Recognition of a Mixed Hydrophobic and Charged Surface on MalK

A surface that mixes hydrophobic and charged groups asks two things of a partner: to cover the nonpolar side chains closely, and to compensate any polar group that it takes out of water. The site considered here, on the trehalose/maltose import ATP-binding protein MalK, set leucines and aromatic rings among lysines, arginines and glutamates. All structures and binding outcomes described below were predicted computationally, and none was measured in an experiment.

The target sequence was: MIKLTGVTKLYKHFAAVSDLNLEVKDREILGIIGHNGAGKSTTLKMMVGLTAPTQGRVEIMGMDMAKDSTAVKRHIGYLPEESPLYENMTVTEYLLFFSQLYGMPAGKAKERIDLLLGSLKLPEKQRLTGELSKGMKRKVSIARALLHDPKLLILDEPNSGLDPLTSFFIIDYLKTLRNEGKTIVLSAHNLFHVEYICDRVAILKNGKMLVCDDMNAIRRSLGSREYQVIFKSDETLDFERSEGNYVFRTSDVGEIAGLLRQISENNWALADLSIKQSALEDIYVKLMTSEA

The starting design, a helical minibinder of 78 residues, was: MKDPFEFTYEEAKALYEEVKAEFYRHLELFREIERAKGPEGTLARVNKELGSTREELFNLWWLYIQTFLAYLEKKREQ

This is the structural model for those sequences.
Amino acid sequence: MIKLTGVTKLYKHFAAVSDLNLEVKDREILGIIGHNGAGKSTTLKMMVGLTAPTQGRVEIMGMDMAKDSTAVKRHIGYLPEESPLYENMTVTEYLLFFSQLYGMPAGKAKERIDLLLGSLKLPEKQRLTGELSKGMKRKVSIARALLHDPKLLILDEPNSGLDPLTSFFIIDYLKTLRNEGKTIVLSAHNLFHVEYICDRVAILKNGKMLVCDDMNAIRRSLGSREYQVIFKSDETLDFERSEGNYVFRTSDVGEIAGLLRQISENNWALADLSIKQSALEDIYVKLMTSEA
Amino acid sequence: MKDPFEFTYEEAKALYEEVKAEFYRHLELFREIERAKGPEGTLARVNKELGSTREELFNLWWLYIQTFLAYLEKKREQ
Repeated sequence: MIKLTGVTKLYKHFAAVSDLNLEVKDREILGIIGHNGAGKSTTLKMMVGLTAPTQGRVEIMGMDMAKDSTAVKRHIGYLPEESPLYENMTVTEYLLFFSQLYGMPAGKAKERIDLLLGSLKLPEKQRLTGELSKGMKRKVSIARALLHDPKLLILDEPNSGLDPLTSFFIIDYLKTLRNEGKTIVLSAHNLFHVEYICDRVAILKNGKMLVCDDMNAIRRSLGSREYQVIFKSDETLDFERSEGNYVFRTSDVGEIAGLLRQISENNWALADLSIKQSALEDIYVKLMTSEA
Repeated sequence: MKDPFEFTYEEAKALYEEVKAEFYRHLELFREIERAKGPEGTLARVNKELGSTREELFNLWWLYIQTFLAYLEKKREQ
């Protein structure tokens, strides 16, 4: 779907993005995370053709953005952080205007608009977009980005600044779109949401990509694991006790295997076996506070 | 054209206002052509003019978004 090759973006003597190599596969959600100024927004702008890289190449669906910008843009649903078209249009007028920009037949456009507004739970079709809450405006913008049924969505902070229920609704909606075959790239600050929906995560710092991998690979390479075994025994044992059970915690999987064998050989009762892994937030804080 | 994200605040604001005005002018022209289409709306010349205006609006929308975002970034830096 997306291929960035050696992409660098320079602004005067500041490198907003440096030698970025990134691939986004079909039907995946890629989360781009990092502090403000890490290169997230600049990377998204290059993916949608709003700014050209200083060096390197941006390819979307096999097309070079530098050569085929208008053709590529017709296949992209883009959600910027803010949009300028809200004050003088009703929700219906706004969406009909965009359906016309994409050359949609009027009957098909009406059906598509009704479907999108229904799925986004936005019944306020006749209200001016300028009068909508921030969450309702966000839903209208998502509907606009989806009108032409693009395969690729590029979303800049799609759930930022929203109440928790609206934010979670949008997150679940994006997951549904991926399951229906969409490819999604998003930037986000809420690492719990990123961990919940993203198939892969790219972590940026100072214009450079530190890691890009799926959550399990990131946890294995940069996180920590703690295993917990809870069991019962009539014997007096040198283990921590909790609520009438013995408790053992370790980061060594070999010690767990040994204990499970002991439990089996002595006919003790295994009550629970659990794994505690680092959250994305813990890994992120560790990366951002290290010198490099 | 120079990258709007490299502009000063004054340059970004001026370009944004210019592109905004051009976008709304084309939007009004598109609406006038659409109204002139009439009940049958089948004249090949009117349909061609409507298609051409639509293509201009599509490109202007992306330019409007670009200049709007550049203006916002420079405004926040003030």

In the starting model, the binder's third helix ran across the site, its first helix lay beside target Phe97, and its N-terminal loop reached target Lys9 and Tyr11. Each step applied one or two substitutions, chosen by a script, to the best design so far, called the template.

The first step changed Asp3 to Gln in the N-terminal loop and Phe30 to Asp in the first helix, and was predicted to impair binding severely. Asp3 had formed a salt bridge with target Lys9 and a hydrogen bond with target Thr51, while Phe30 had rested on target Gln100. The variant could not be placed reliably. Either the lost ion pair or the exchange of a ring for a carboxylate could have been responsible.

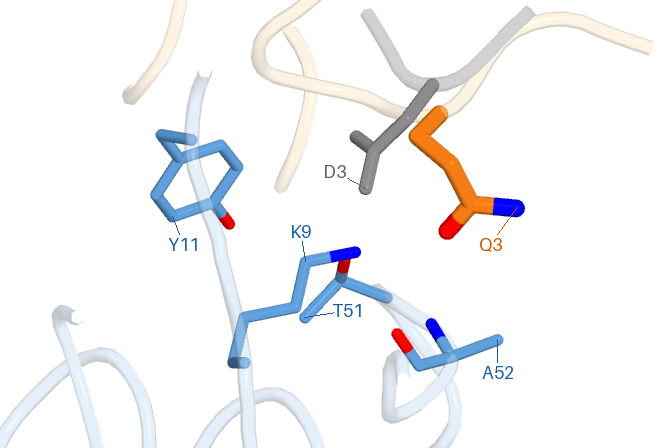
Asp3 to Gln, overlaid on the template's pose, with the old side chain in gray, the new one in orange and target Lys9, Tyr11 and Thr51 in blue. The close-ups each come from a single predicted structure, whose polar contacts are dashed; the text goes by what most predictions agree on, which may be fewer bonds.

Phe23 to Tyr in the first helix, together with Leu72 to Arg in the third, was computed to be strongly unfavorable. Phe23 had lain against target Leu85 and Phe97, and Leu72 against target Glu82. No dependable pose emerged for the variant. A hydroxyl may have been costly among nonpolar neighbors, but its effect could not be separated from that of the arginine.

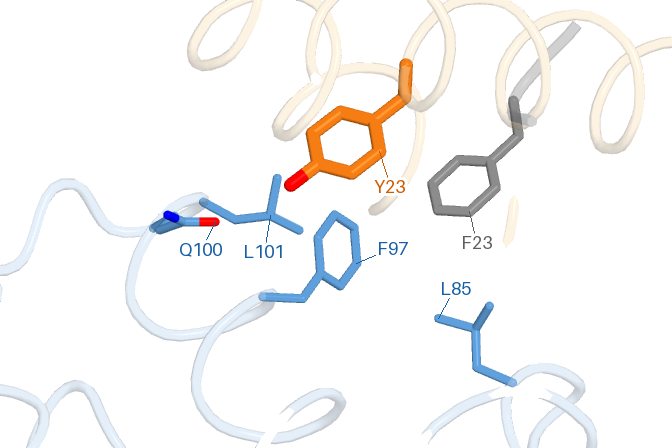
Phe23 to Tyr, overlaid on the template's pose near target Leu85, Phe97 and Leu101.

With His26 to Tyr and Glu32 to Lys, both in the first helix, the design far outperformed the template in silico. Neither original residue had held a steady contact; afterward Tyr26 only grazed target Phe97, and Lys32 still had no partner. Nearby, however, binder Glu28 gained a hydrogen bond to target Tyr86 and binder Phe30 settled against target Met89 and Leu96, although binder Ile65 left target Pro84. The pair may have acted indirectly, by seating the first helix better. Both substitutions entered the template.

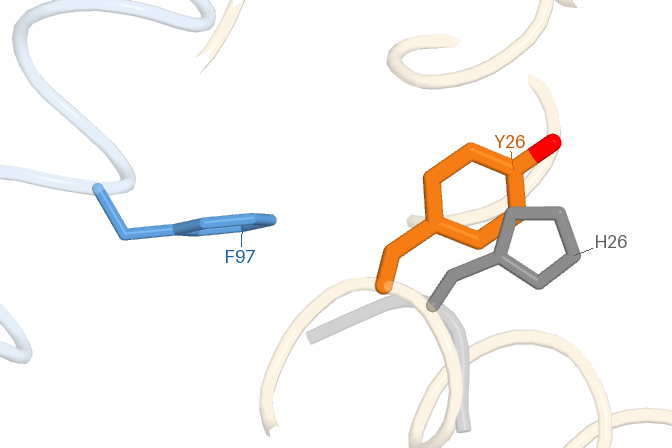
His26 to Tyr beside target Phe97, with the earlier binder overlaid on the variant's pose.

In the N-terminal loop, Phe5 to Tyr was predicted to impair binding. The phenylalanine had nestled among target Tyr11, Lys45, Leu50 and Thr51. Tyrosine added a hydrogen bond to that lysine but lost touch with the leucine, which suggested that the new polar contact did not repay the disturbed nonpolar fit.

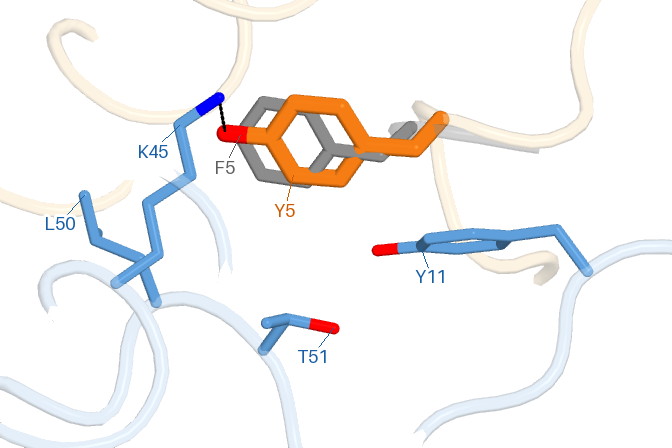
Phe5 to Tyr among target Tyr11, Lys45, Leu50 and Thr51.

The next step combined Thr42 to Asp in the second helix with Arg54 to Tyr in the third, and underperformed badly in silico. Thr42 had brushed target Gln100, and Arg54 had lain along target Leu101 and Gly103. The variant's position was too uncertain to read new contacts from it. A rigid ring may have fitted poorly where a flexible chain had been, or the more negative charge of the pair may have mattered.

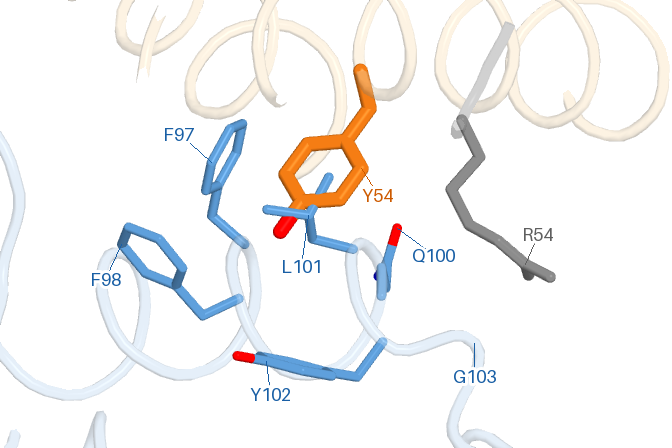
Arg54 to Tyr, overlaid on the template's pose near target Gln100, Leu101 and Gly103.

Leu27 to Gln in the first helix and Leu43 to Ala in the second together left predicted binding about unchanged. Gln27 kept the leucine's contacts with target Tyr86, Met89 and Phe97, plausibly through its methylene groups. Ala43 still touched target Gln100 but gave up a backbone hydrogen bond to it, along with packing against target Phe97 and Leu101. A hydrogen bond gained between binder Arg54 and the backbone of target Gln100 may have helped to compensate. The template was kept.

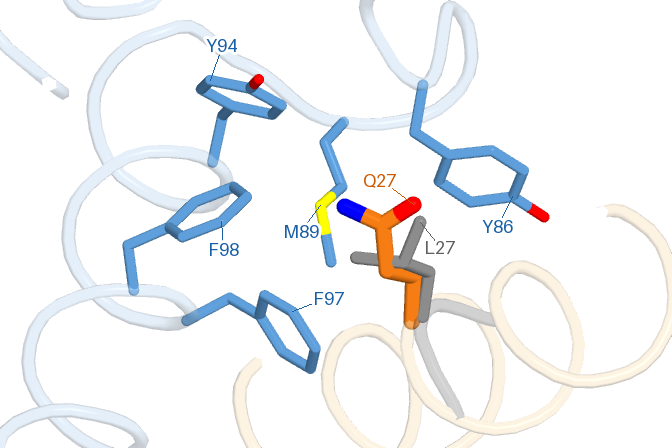
Leu27 to Gln with target Tyr86, Met89 and Phe97.

Leu43 to His, made alone, was computed to be roughly neutral and was not carried forward. The imidazole-bearing residue hydrogen-bonded to target Gln100 and touched target Ala106, in place of the leucine's contacts with target Phe97 and Leu101. Binder Arg54 again found the backbone of target Gln100. A large hydrophobic side chain thus appeared dispensable at binder position 43.

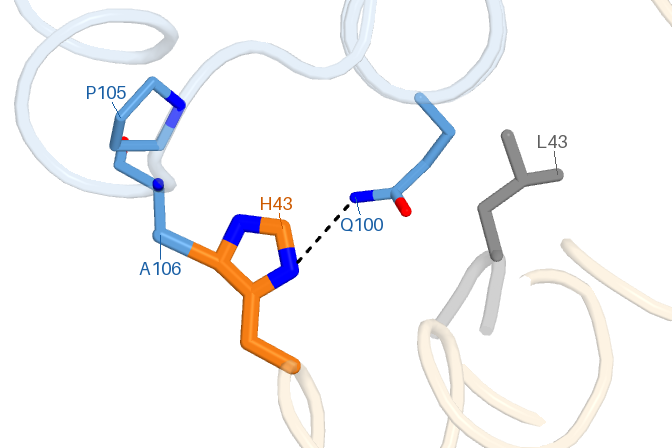
Leu43 to His near target Gln100, Pro105 and Ala106, with the earlier binder overlaid on the variant's pose.

On the third helix, Tyr64 to His was predicted to impair binding greatly. In the template the tyrosine had made only glancing contact with target Pro84, and the histidine variant yielded no trustworthy pose. So light a contact did not explain so large a loss.

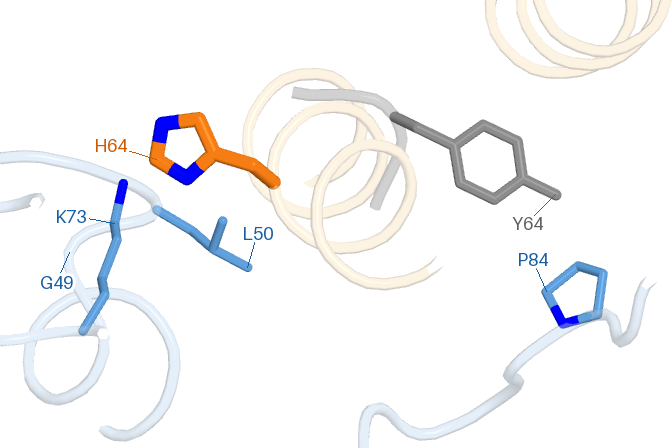
Tyr64 to His, overlaid on the template's pose with target Leu50, Lys73 and Pro84.

Changing Phe58 to Tyr and Trp61 to Glu, a turn apart on the third helix, was computed to be highly unfavorable. Phe58 had fitted among target Thr70, Lys73, Arg74, Leu101 and Tyr102, and Trp61 against target Phe98, Leu101 and Arg144. Afterward Tyr58 merely skimmed part of its former site, and Glu61 kept only target Phe98. The binder shifted, losing the first-helix contacts gained in the third step. A carboxylate on a largely hydrophobic patch was a likely cause, although the added hydroxyl could have contributed.

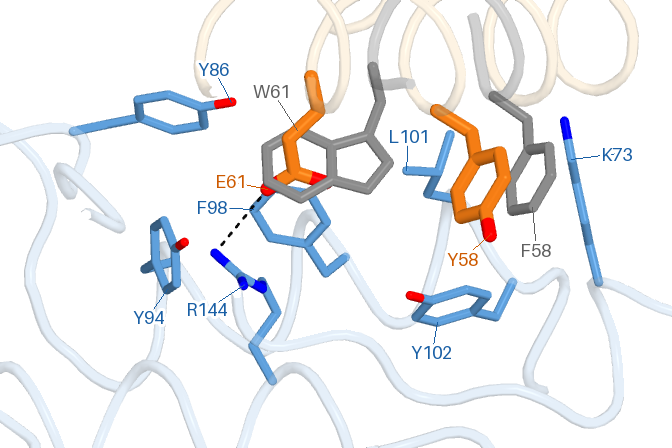
Phe58 to Tyr and Trp61 to Glu with target Lys73, Phe98, Leu101, Tyr102 and Arg144.

Trp61 to Phe performed about as well as the template in silico. The smaller ring still reached target Phe98, Leu101 and Arg144, so in this background it seemed able to stand in for the indole. The template retained tryptophan.

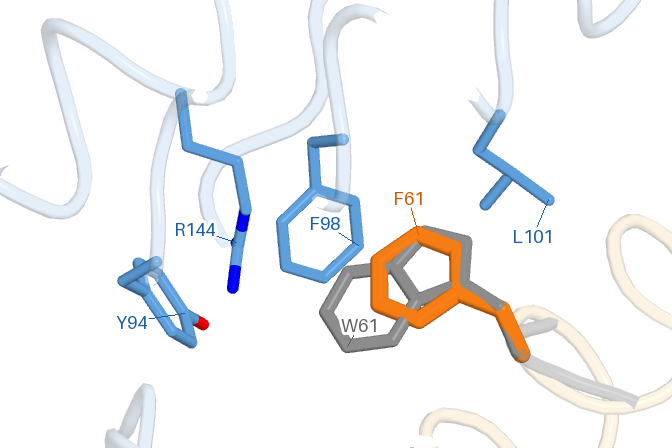
Trp61 to Phe with target Tyr94, Phe98, Leu101 and Arg144.

For Tyr64 to Met, the prediction was a large impairment of binding. Methionine lightly touched target Pro84, as tyrosine had, and also target Tyr86, but the binder as a whole moved. Binder Phe5 parted from target Leu50, and binder Leu27 from target Tyr86 and Met89. Taken with the histidine result, this suggested that Tyr64 helped to maintain the binder's shape or orientation in a way that neither a smaller ring nor a flexible chain reproduced.

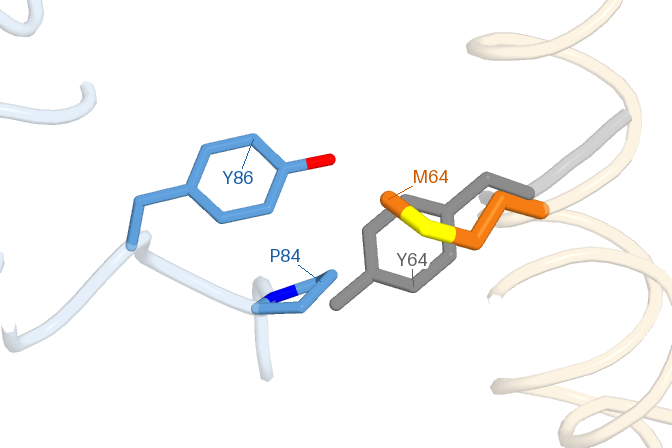
Tyr64 to Met beside target Pro84 and Tyr86.

Asn47 to Leu, in the second helix, was predicted to improve binding. Neither residue made steady contact with the target, so the interface offered no explanation. Leucine favors helices more than asparagine does, and it may have steadied the binder's own fold. It joined Tyr26 and Lys32 in the template.

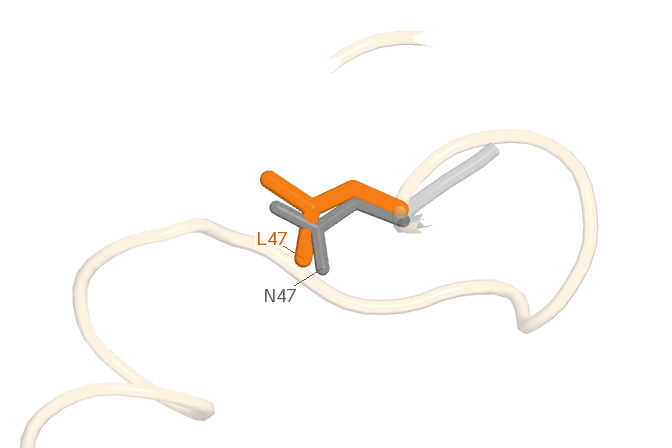
Asn47 to Leu, with no target residue near enough to be drawn.

On this template, Phe30 to His made little difference to computed binding and was not adopted. The phenyl ring had covered target Met89, Leu96, Phe97 and Gln100. Histidine stayed on target Phe97 and hydrogen-bonded to target Gln100, while binder Leu43 lost its contacts with target Phe97 and Leu101. The polar bond may have offset the reduced packing.

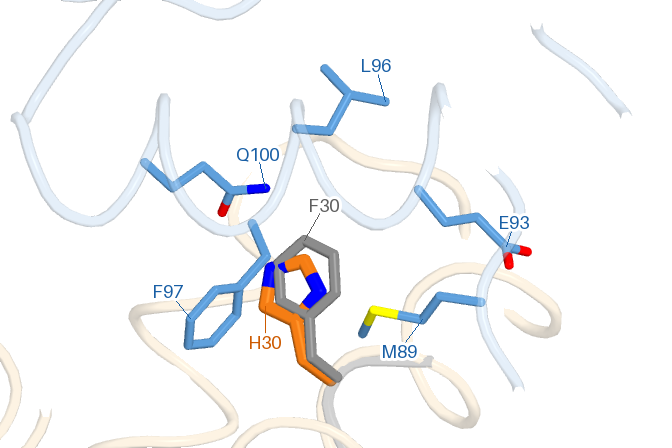
Phe30 to His with target Met89, Leu96, Phe97 and Gln100.

Near the end of the third helix, Glu73 to Gln was computed to be unfavorable. The glutamate had formed a salt bridge with target Lys45, whereas the amide scarcely touched that residue. Because the two side chains are nearly the same size, the comparison pointed to charge as the useful property.

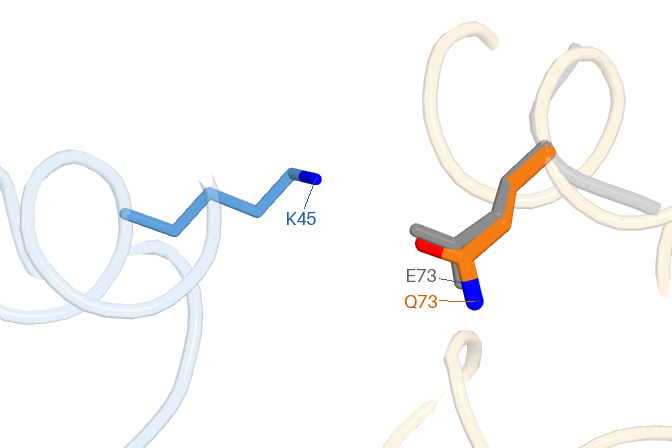
Glu73 to Gln beside target Lys45.

A step pairing Thr42 to Ile with Glu73 to Ala underperformed the template in silico. Binder residue 42 kept its hydrogen bond to target Gln100, which ran through the binder's backbone and needed no hydroxyl. Ala73 had no lasting contact with the target. The missing salt bridge to target Lys45 was the likelier cause, given the glutamine result, though the isoleucine was not tested alone.

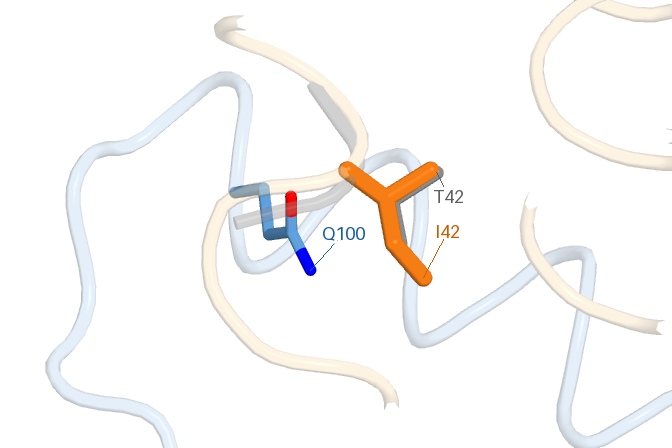
Thr42 to Ile beside target Gln100.

Lys2 to Ala, in the N-terminal loop, was predicted to impair binding sharply. Neither side chain engaged the target steadily, and the contacts left the result unexplained.

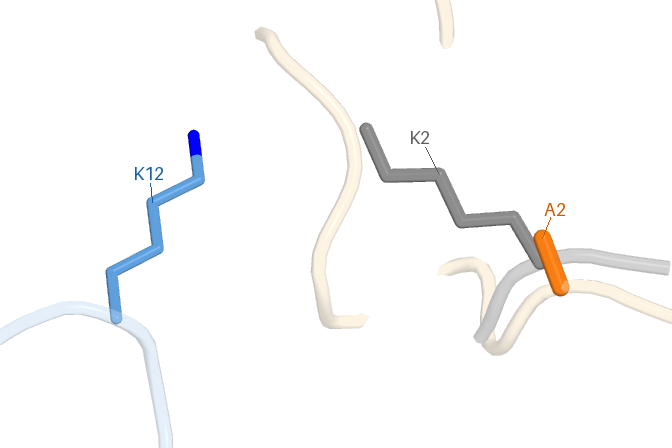
Lys2 to Ala with target Lys12.

Trp61 to Phe was then made on the template carrying Leu47, and was computed to be strongly unfavorable. This time the phenyl ring touched only target Leu101, losing the tryptophan's contacts with target Phe98 and Arg144. Since the same substitution had earlier been neutral, the smaller ring's ability to span this patch appeared to depend on the rest of the binder, or to be inconsistently predicted.

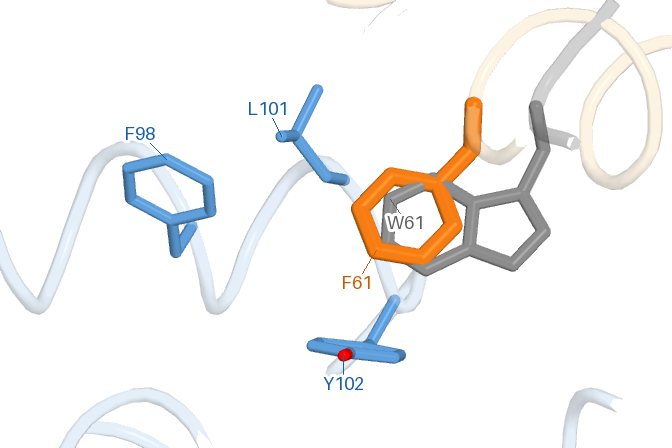
Trp61 to Phe near target Phe98, Leu101 and Tyr102, with the earlier binder overlaid on the variant's pose.

The best design overall carried His26 to Tyr, Glu32 to Lys and Asn47 to Leu. It far outperformed the starting design in silico, and its interface was modelled with confidence.

Its sequence was: MKDPFEFTYEEAKALYEEVKAEFYRYLELFRKIERAKGPEGTLARVLKELGSTREELFNLWWLYIQTFLAYLEKKREQ

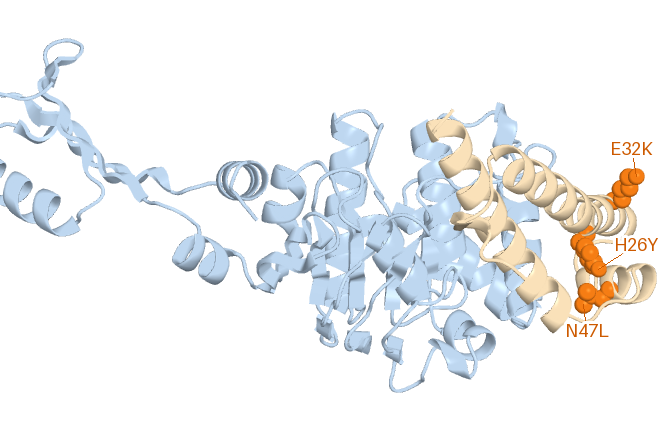
The final complex, with the target in pale blue, the binder in pale orange and the side chains that differ from the start as orange spheres.

The predictions favored a binder whose third helix laid aromatic side chains across the site: Phe58 beside target Tyr102, Trp61 over target Phe98, Leu101 and Arg144, and Trp62, which was never varied, against target Val48, Leu50 and Tyr78. Tryptophan was the dependable choice at binder position 61. Elsewhere on the binder, they favored phenylalanine over tyrosine at position 5 and a carboxylate at position 73, facing target Lys45. Binder positions 27, 30 and 43, around target Phe97 and Gln100, accepted some uncharged polar replacements without benefit.

The computed gains came from binder residues with little or no target contact, namely Tyr26 with Lys32, and Leu47. Sparse contact did not make a position free to change, since the predictions also strongly favored keeping binder Lys2 and Tyr64. They argued as well against altering charge within the interface, as with an acid at binder position 30 or 61, although those two substitutions were seen only in combination with others.